# Tuning a nanobody against a Brucella phage tail assembly protein

A glutamate on a helix of our target, a phage tail assembly protein from Brucella, sits where the starting nanobody's CDR1 and CDR2 loops meet. It touches both loops, with a hydrophobic patch and several other charged residues nearby.

Target sequence: MKTIQLDYPIEIDGKRIDALVLHRPKAKDMIAIGDHLPKIMALKDGDEDNAANMNADMFRAMVAFVGTLSDIGEVAAMELDFKDLIKGVEEATEVLGEPEASDGEEKTGA

Starting nanobody: QVQLVESGGGLVQPGRSLRLSCAASGYISGISSKAWYRQAPGKQRELVASIHLFDLTDYADSVKGRFTISRDNGKNTVYLQMNSLKPEDTAVYYCNVGSERYWGQGTQVTVSS

Modelled complex:
């Protein structure tokens, strides 16, 4: 579970959202994300230089991904500042991206 | 395994500049944030600058306008250009990739008259 403080808090239905708390996905989250997930997982450093890969469908996928894994939902995620959305996507991929067994949690260096 | 190697630290006079580099060995799949942190003696490690997809950047208030984070396209290299250095910038600077997943050993920056 990872927490991101928003640079630009949002207000939805009178409720302030000032952080994203990103959780490990449950089965329902994977169903809700659906076909958006492959688009997100295909992103690489440098893809922003190719406008054909950065379109409304990609941004909808980002919104679904972040909205679902933070439990704020897609309506609230649509209101995020773009920078906060991008940081949310990056952290959510870290929450998902444990492709190999590790000996334990990584520790900070001395 | 990914290993990060920082370089470019040193001793400089106030008002001077340094450029830190961080080279990653190994492959990092997917998108990953890249950042510089620093830790002064007796203080907690703090974020200095981060760079994200679309080259979106964040800076600590204390370094805004003086420091610039950047990266090479297609390489696992991140930079920190540090201009107008002050004594309070003295710290060990750490490269970070993957939202605290990978850390370098650190490079010392000392700013003194």

That glutamate is target E90. Numbering runs sequentially along each chain, with no antibody scheme. All structures and outcomes here are computed, and none has been confirmed by experiment. Each variant is compared with its parent, the best design so far, and every substitution is in the binder.

## 1. L56I

Our calculations indicate that L56I is neutral toward complex formation. In CDR2, L56 rests against target F82, K83 and I86. Isoleucine loses the F82 contact and keeps the rest, suggesting some freedom in side-chain shape. The starting design remains the parent.

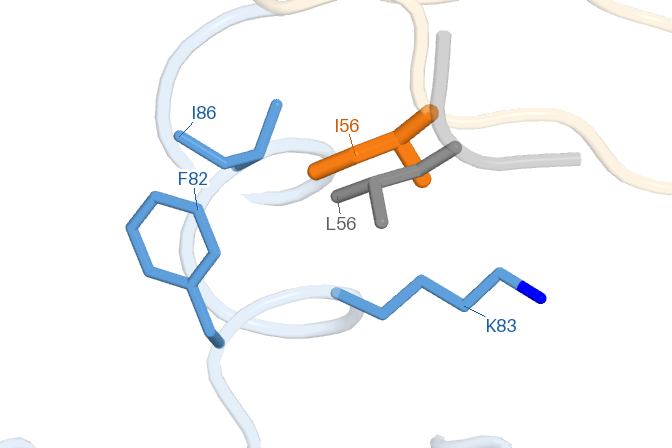
L56I beside target F82, K83 and I86, with the old side chain gray, the new one orange and target residues blue. In every panel, a dashed line is a polar contact in that particular model; a bond that most other predictions lack is treated as absent in the text.

## 2. S33G+D55N+L56I

If S33G+D55N+L56I is introduced, binding is expected to stay about the same. Binder position 33 grazes target E90 either way, while D55N removes a negative charge near target E48. Binder S32 gains a hydrogen bond to target E94, and binder T57 loses its backbone bond to target K83. These changes may offset each other, and none is kept.

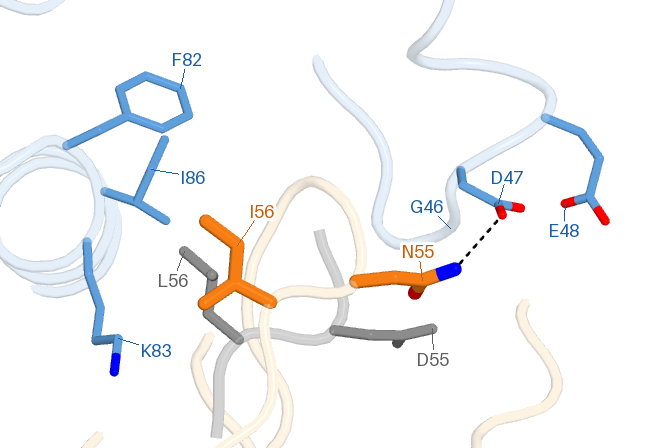
L56I and D55N near target E48, F82, K83 and I86.

## 3. L53R+L56F+G98P

With L53R+L56F+G98P, predicted binding comes out weaker than the parent's. Binder L53 lies against target I86 and bonds through its backbone to target E90, whereas arginine reaches target M54 and the backbone of D47. The nanobody shifts, and its K34 and R71 lose their salt bridges to target D45. The blame cannot be assigned to one substitution.

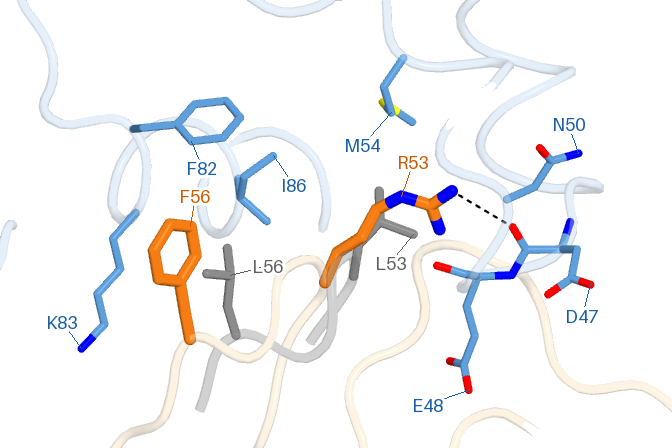
L53R and L56F near target D47, M54, F82 and I86.

## 4. S33N+L56I+E100F

Next is S33N+L56I+E100F, modelled to bind about as tightly as the parent. Binder N33 only brushes target E90 and E91, and binder position 100 has no stable contact before or after. The S32 and T57 bonds change as in variant 2, and binder Y102 now meets the target's own E100. The parent stays.

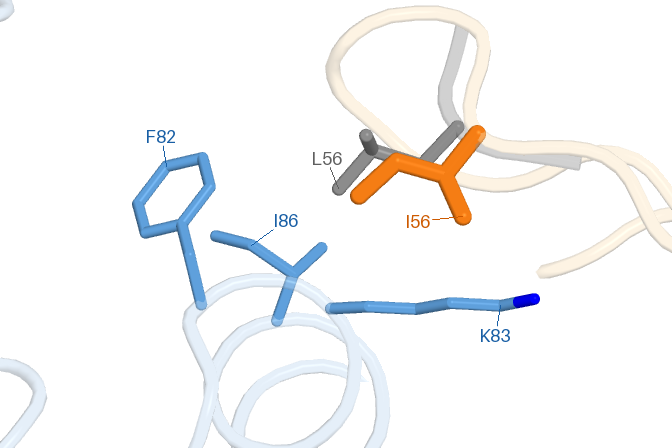
L56I beside target F82, K83 and I86.

## 5. I31P+H52R+D55N

Our calculations indicate that I31P+H52R+D55N favors complex formation. In CDR1, proline keeps contact with target L43 and E90 while trading K44 for I40. Its neighbor G30 gains a backbone-to-backbone hydrogen bond with target M41, perhaps because proline restricts the loop to a suitable shape.

In CDR2, R52 replaces histidine's hydrogen bond to target E90 with salt bridges to E90 and E91, and N55 removes the like charge near target E48. This variant alone cannot separate their effects. All three substitutions pass into the new parent.

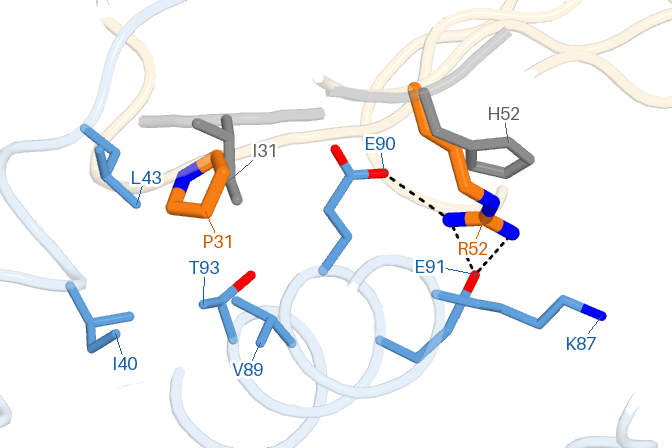
I31P and H52R near target I40, L43, K87, E90 and E91.

## 6. G30Y

If G30Y is introduced, binding is predicted to weaken. The tyrosine lies against target M41, T93 and E94 and hydrogen-bonds to E94, but glycine's backbone bond to M41 disappears. Glycine probably permits a close approach that is worth more than the added surface, so G30 stays.

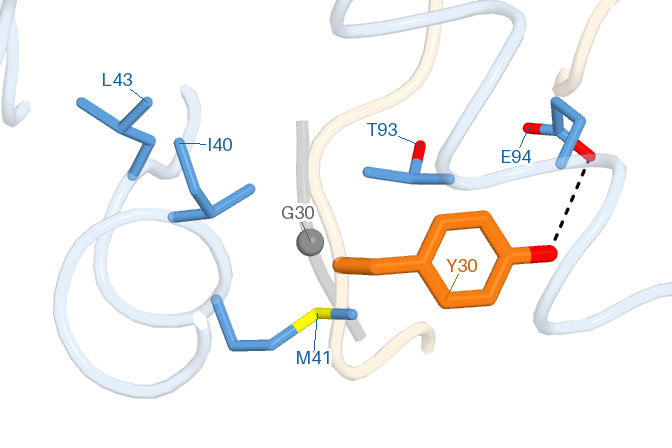
G30Y near target M41, T93 and E94.

## 7. L53Y

With L53Y, computed binding comes out stronger than the parent's. In this parent, leucine offers only a backbone hydrogen bond to target E90. Tyrosine keeps it, settles against target L43, K44 and E48, and bonds to the K44 backbone. Binder S29 also gains a bond to the backbone of target M41. A ring with a polar tip seems to suit this target loop, and Y53 is carried forward.

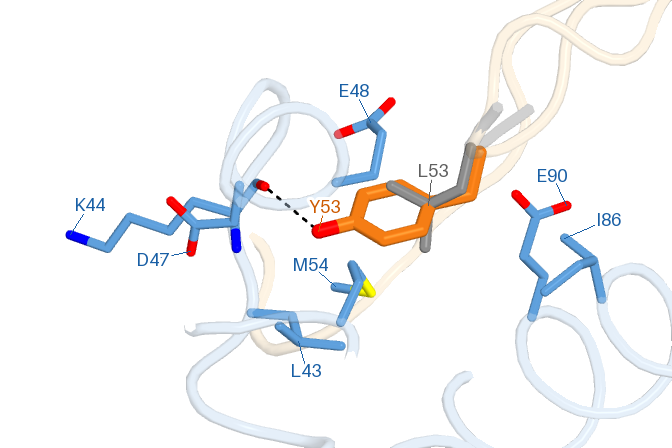
L53Y near target L43, K44, E48 and E90.

## 8. G30N+Y53S+L56A

Here we evaluate G30N+Y53S+L56A, predicted to bind far more loosely than the parent. The nanobody cannot be placed reliably, so there are no new contacts to interpret. Replacing the CDR1 glycine while shrinking two CDR2 side chains plausibly removes too much support at once.

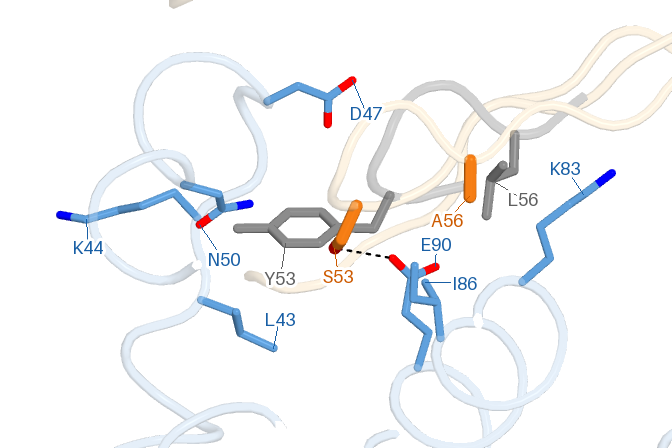
Y53S and L56A with target L43, K44, K83 and I86.

## 9. S29F

Our calculations indicate that S29F disfavors complex formation. This CDR1 serine hydrogen-bonds to the backbone of target M41, whereas phenylalanine has no hydroxyl and merely skims target M41 and T93. Bonds from binder P31 to target T93 and from binder R101 to target G97 also vanish. Bulk appears a poor exchange for a small polar group.

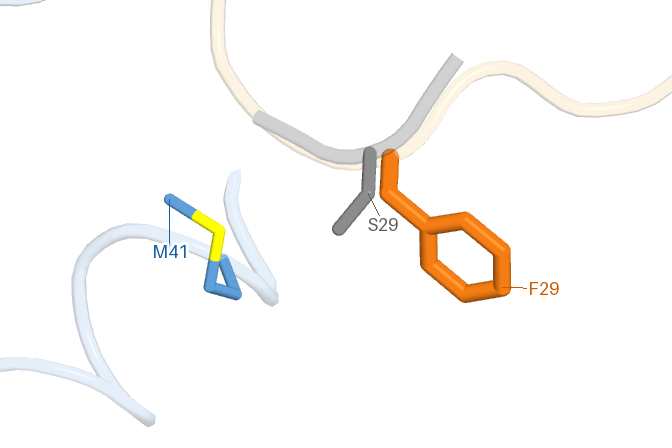
S29F beside target M41.

## 10. R101F

If R101F is introduced, binding is expected to weaken. The CDR3 arginine forms a salt bridge with target E94, bonds to the backbone of target G97 and rests against G97 and E98. Phenylalanine retains only the E98 contact, suggesting that this acidic stretch prefers a positive hydrogen-bond donor.

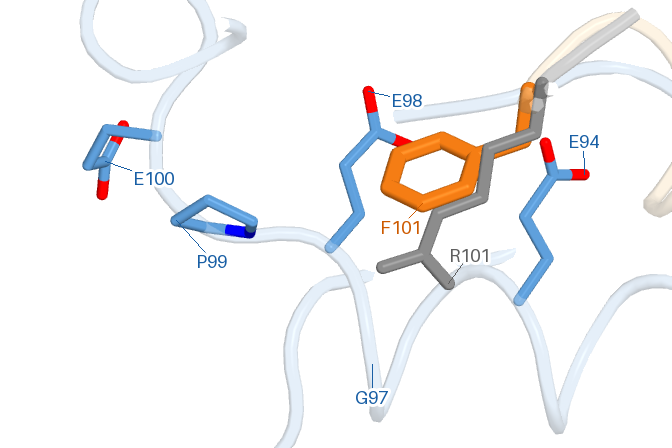
R101F near target E94, G97 and E98.

## 11. L56F

With L56F, modelled binding comes out about equal to the parent's. The ring adds target F82 to the existing K83 and I86 contacts, but binder T57 loses its backbone bond to K83. Once again a different hydrophobic side chain brings no clear gain, and L56 stays.

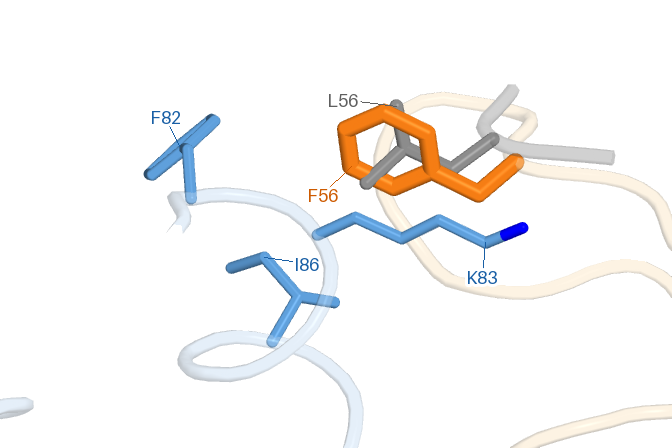
L56F beside target F82, K83 and I86.

## 12. D58L

The substitution here is D58L, and the result is a looser predicted binder. The CDR2 aspartate forms a salt bridge with target K83, despite lying near the like charge of target D7. Leucine makes no lasting contact, and binder T57 loses its bond to K83. Neutral variants have also lost that bond, so the salt bridge is the likelier cost.

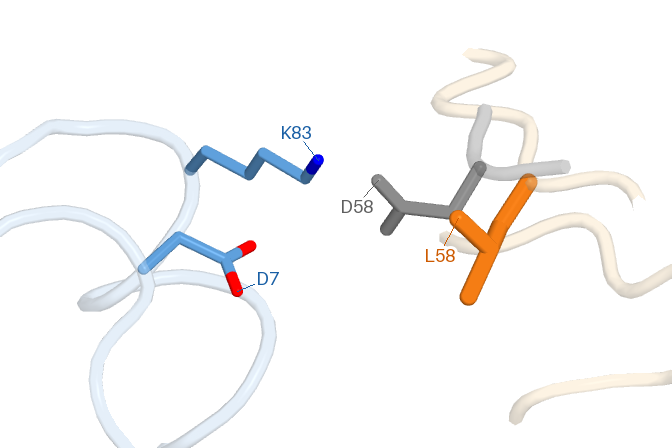
D58L near target D7 and K83.

## 13. R52H

Our calculations indicate that R52H favors complex formation. Restoring the original histidine exchanges salt bridges with target E90 and E91 for a hydrogen bond to E90. Meanwhile, binder G30 gains a backbone bond with target L43, and binder D58 regains a salt bridge with target K87.

The smaller residue may let the surrounding interface seat better. This hints that variant 5 owes its gain to I31P, D55N or both, although Y53 has since changed the context. This variant becomes the parent.

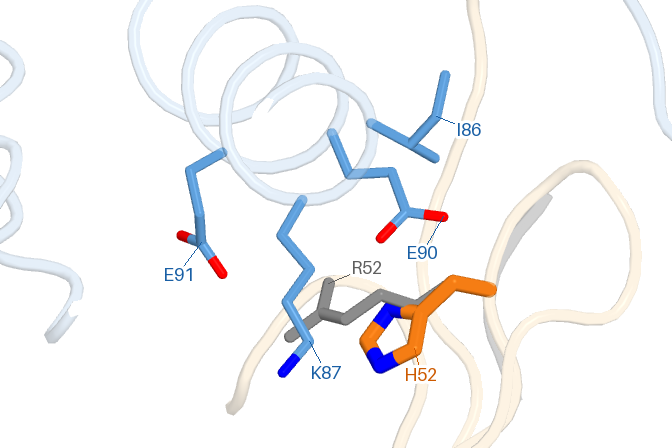
R52H near target K87, E90 and E91.

## 14. P31K+F54Y+G98L

If P31K+F54Y+G98L is introduced, binding is predicted to weaken sharply. Binder position 31 leaves target L43, V89 and T93 for G46, D47 and E48. The pose shifts, and binder S29 and G30 lose their bonds to the target backbone. Binder Y54 stays in the hydrophobic patch, while binder L98 hardly reaches target E94. Disruption of CDR1 is a plausible cause, but no substitution is isolated.

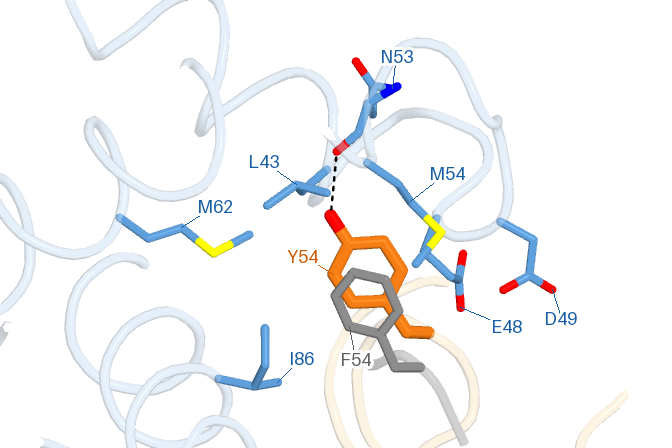
F54Y near target E48, N53, M54, M62 and I86.

## 15. N55K

With N55K, computed binding comes out about level with the parent's. Asparagine brushes target E48, and lysine only brushes target E48 and D49. No salt bridge forms, perhaps because the position is too peripheral. N55 stays.

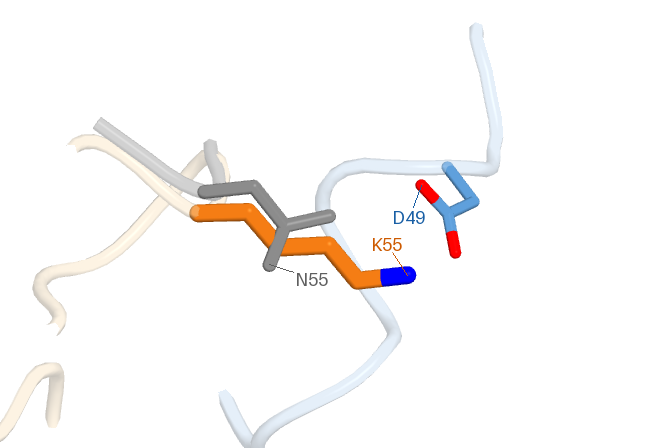
N55K beside target D49.

## 16. Y53R

Now consider Y53R, modelled as a far looser binder than the parent. Arginine keeps the hydrogen bonds to target K44 and E90 and adds salt bridges to target D45 and E48. However, it gives up tyrosine's packing against target L43, K44 and M54, and binder G30 and P31 lose backbone bonds to target L43 and T93, respectively. Charge pairing apparently cannot replace the ring's fit.

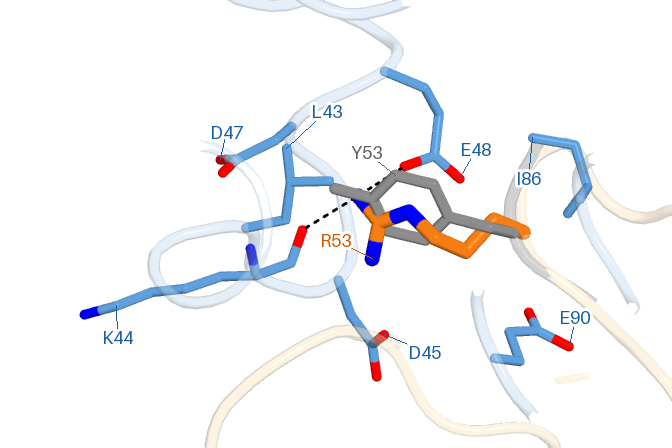
Y53R near target L43, K44, D45 and E48.

## 17. S32R+D58Q+R101G

Our calculations indicate that S32R+D58Q+R101G strongly disfavors complex formation. Binder R32 gains contact with target T93 and E94. Binder Q58 hydrogen-bonds to target D7 but forfeits the salt bridges to target K83 and K87, and binder G101 forfeits those to target E94 and E98. Lost charge pairing would fit variants 10 and 12, though each substitution's share is unknown.

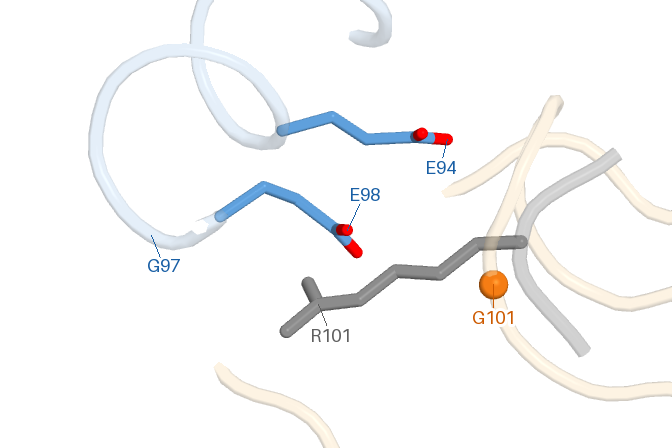
R101G near target E94, G97 and E98.

## 18. Y53W

If Y53W is introduced, binding is expected to weaken greatly. Tyrosine fits against target L43, K44, E48 and M54, but tryptophan yields no trustworthy placement, so contacts cannot explain the result. Its larger ring or missing hydroxyl may be responsible.

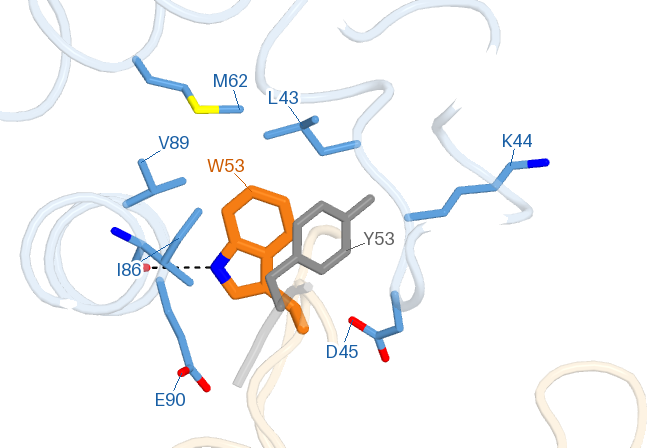
Y53W with target L43, K44, I86 and E90.

## What this target wants

The best design is variant 13, which differs from the start by I31P+L53Y+D55N. It is predicted to bind far better than the start, with a confidently modelled interface.

Final nanobody: QVQLVESGGGLVQPGRSLRLSCAASGYISGPSSKAWYRQAPGKQRELVASIHYFNLTDYADSVKGRFTISRDNGKNTVYLQMNSLKPEDTAVYYCNVGSERYWGQGTQVTVSS

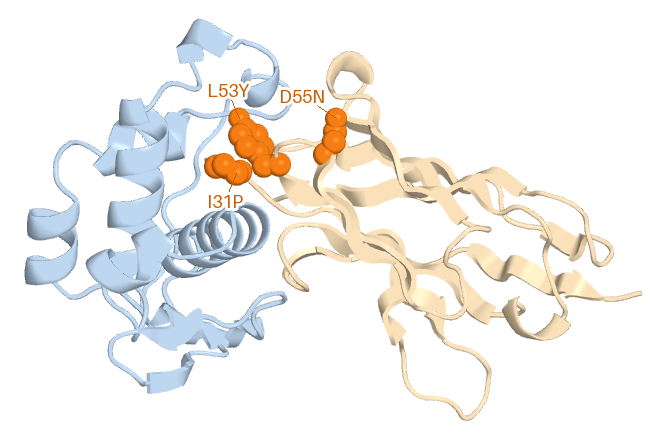
The final complex, with the target pale blue, the binder pale orange and the side chains changed by I31P+L53Y+D55N as orange spheres.

The predictions favor an aromatic core in CDR2. Binder Y53 lies along the target loop at L43 and K44, and binder F54, never changed alone, meets target M54, F59, F82 and I86. Beside them, histidine is preferred to arginine at binder position 52, facing target E90. Binder position 56 accepts leucine, isoleucine or phenylalanine, and position 55 accepts asparagine or lysine.

In CDR1, the models favor the compact S29, G30 and P31 segment, which hydrogen-bonds to target M41, L43 and T93. They also favor matched charges around the core: binder D58 with target K83 and K87, and binder R101 with target E94 and E98. Binder K34 and R71 pair with target D45, although neither is tested by substitution.

The predictions argue against bulky rings at binder positions 29 and 30, removing the charge at 58 or 101, and replacing the tyrosine at 53, even with a residue that offers new salt bridges.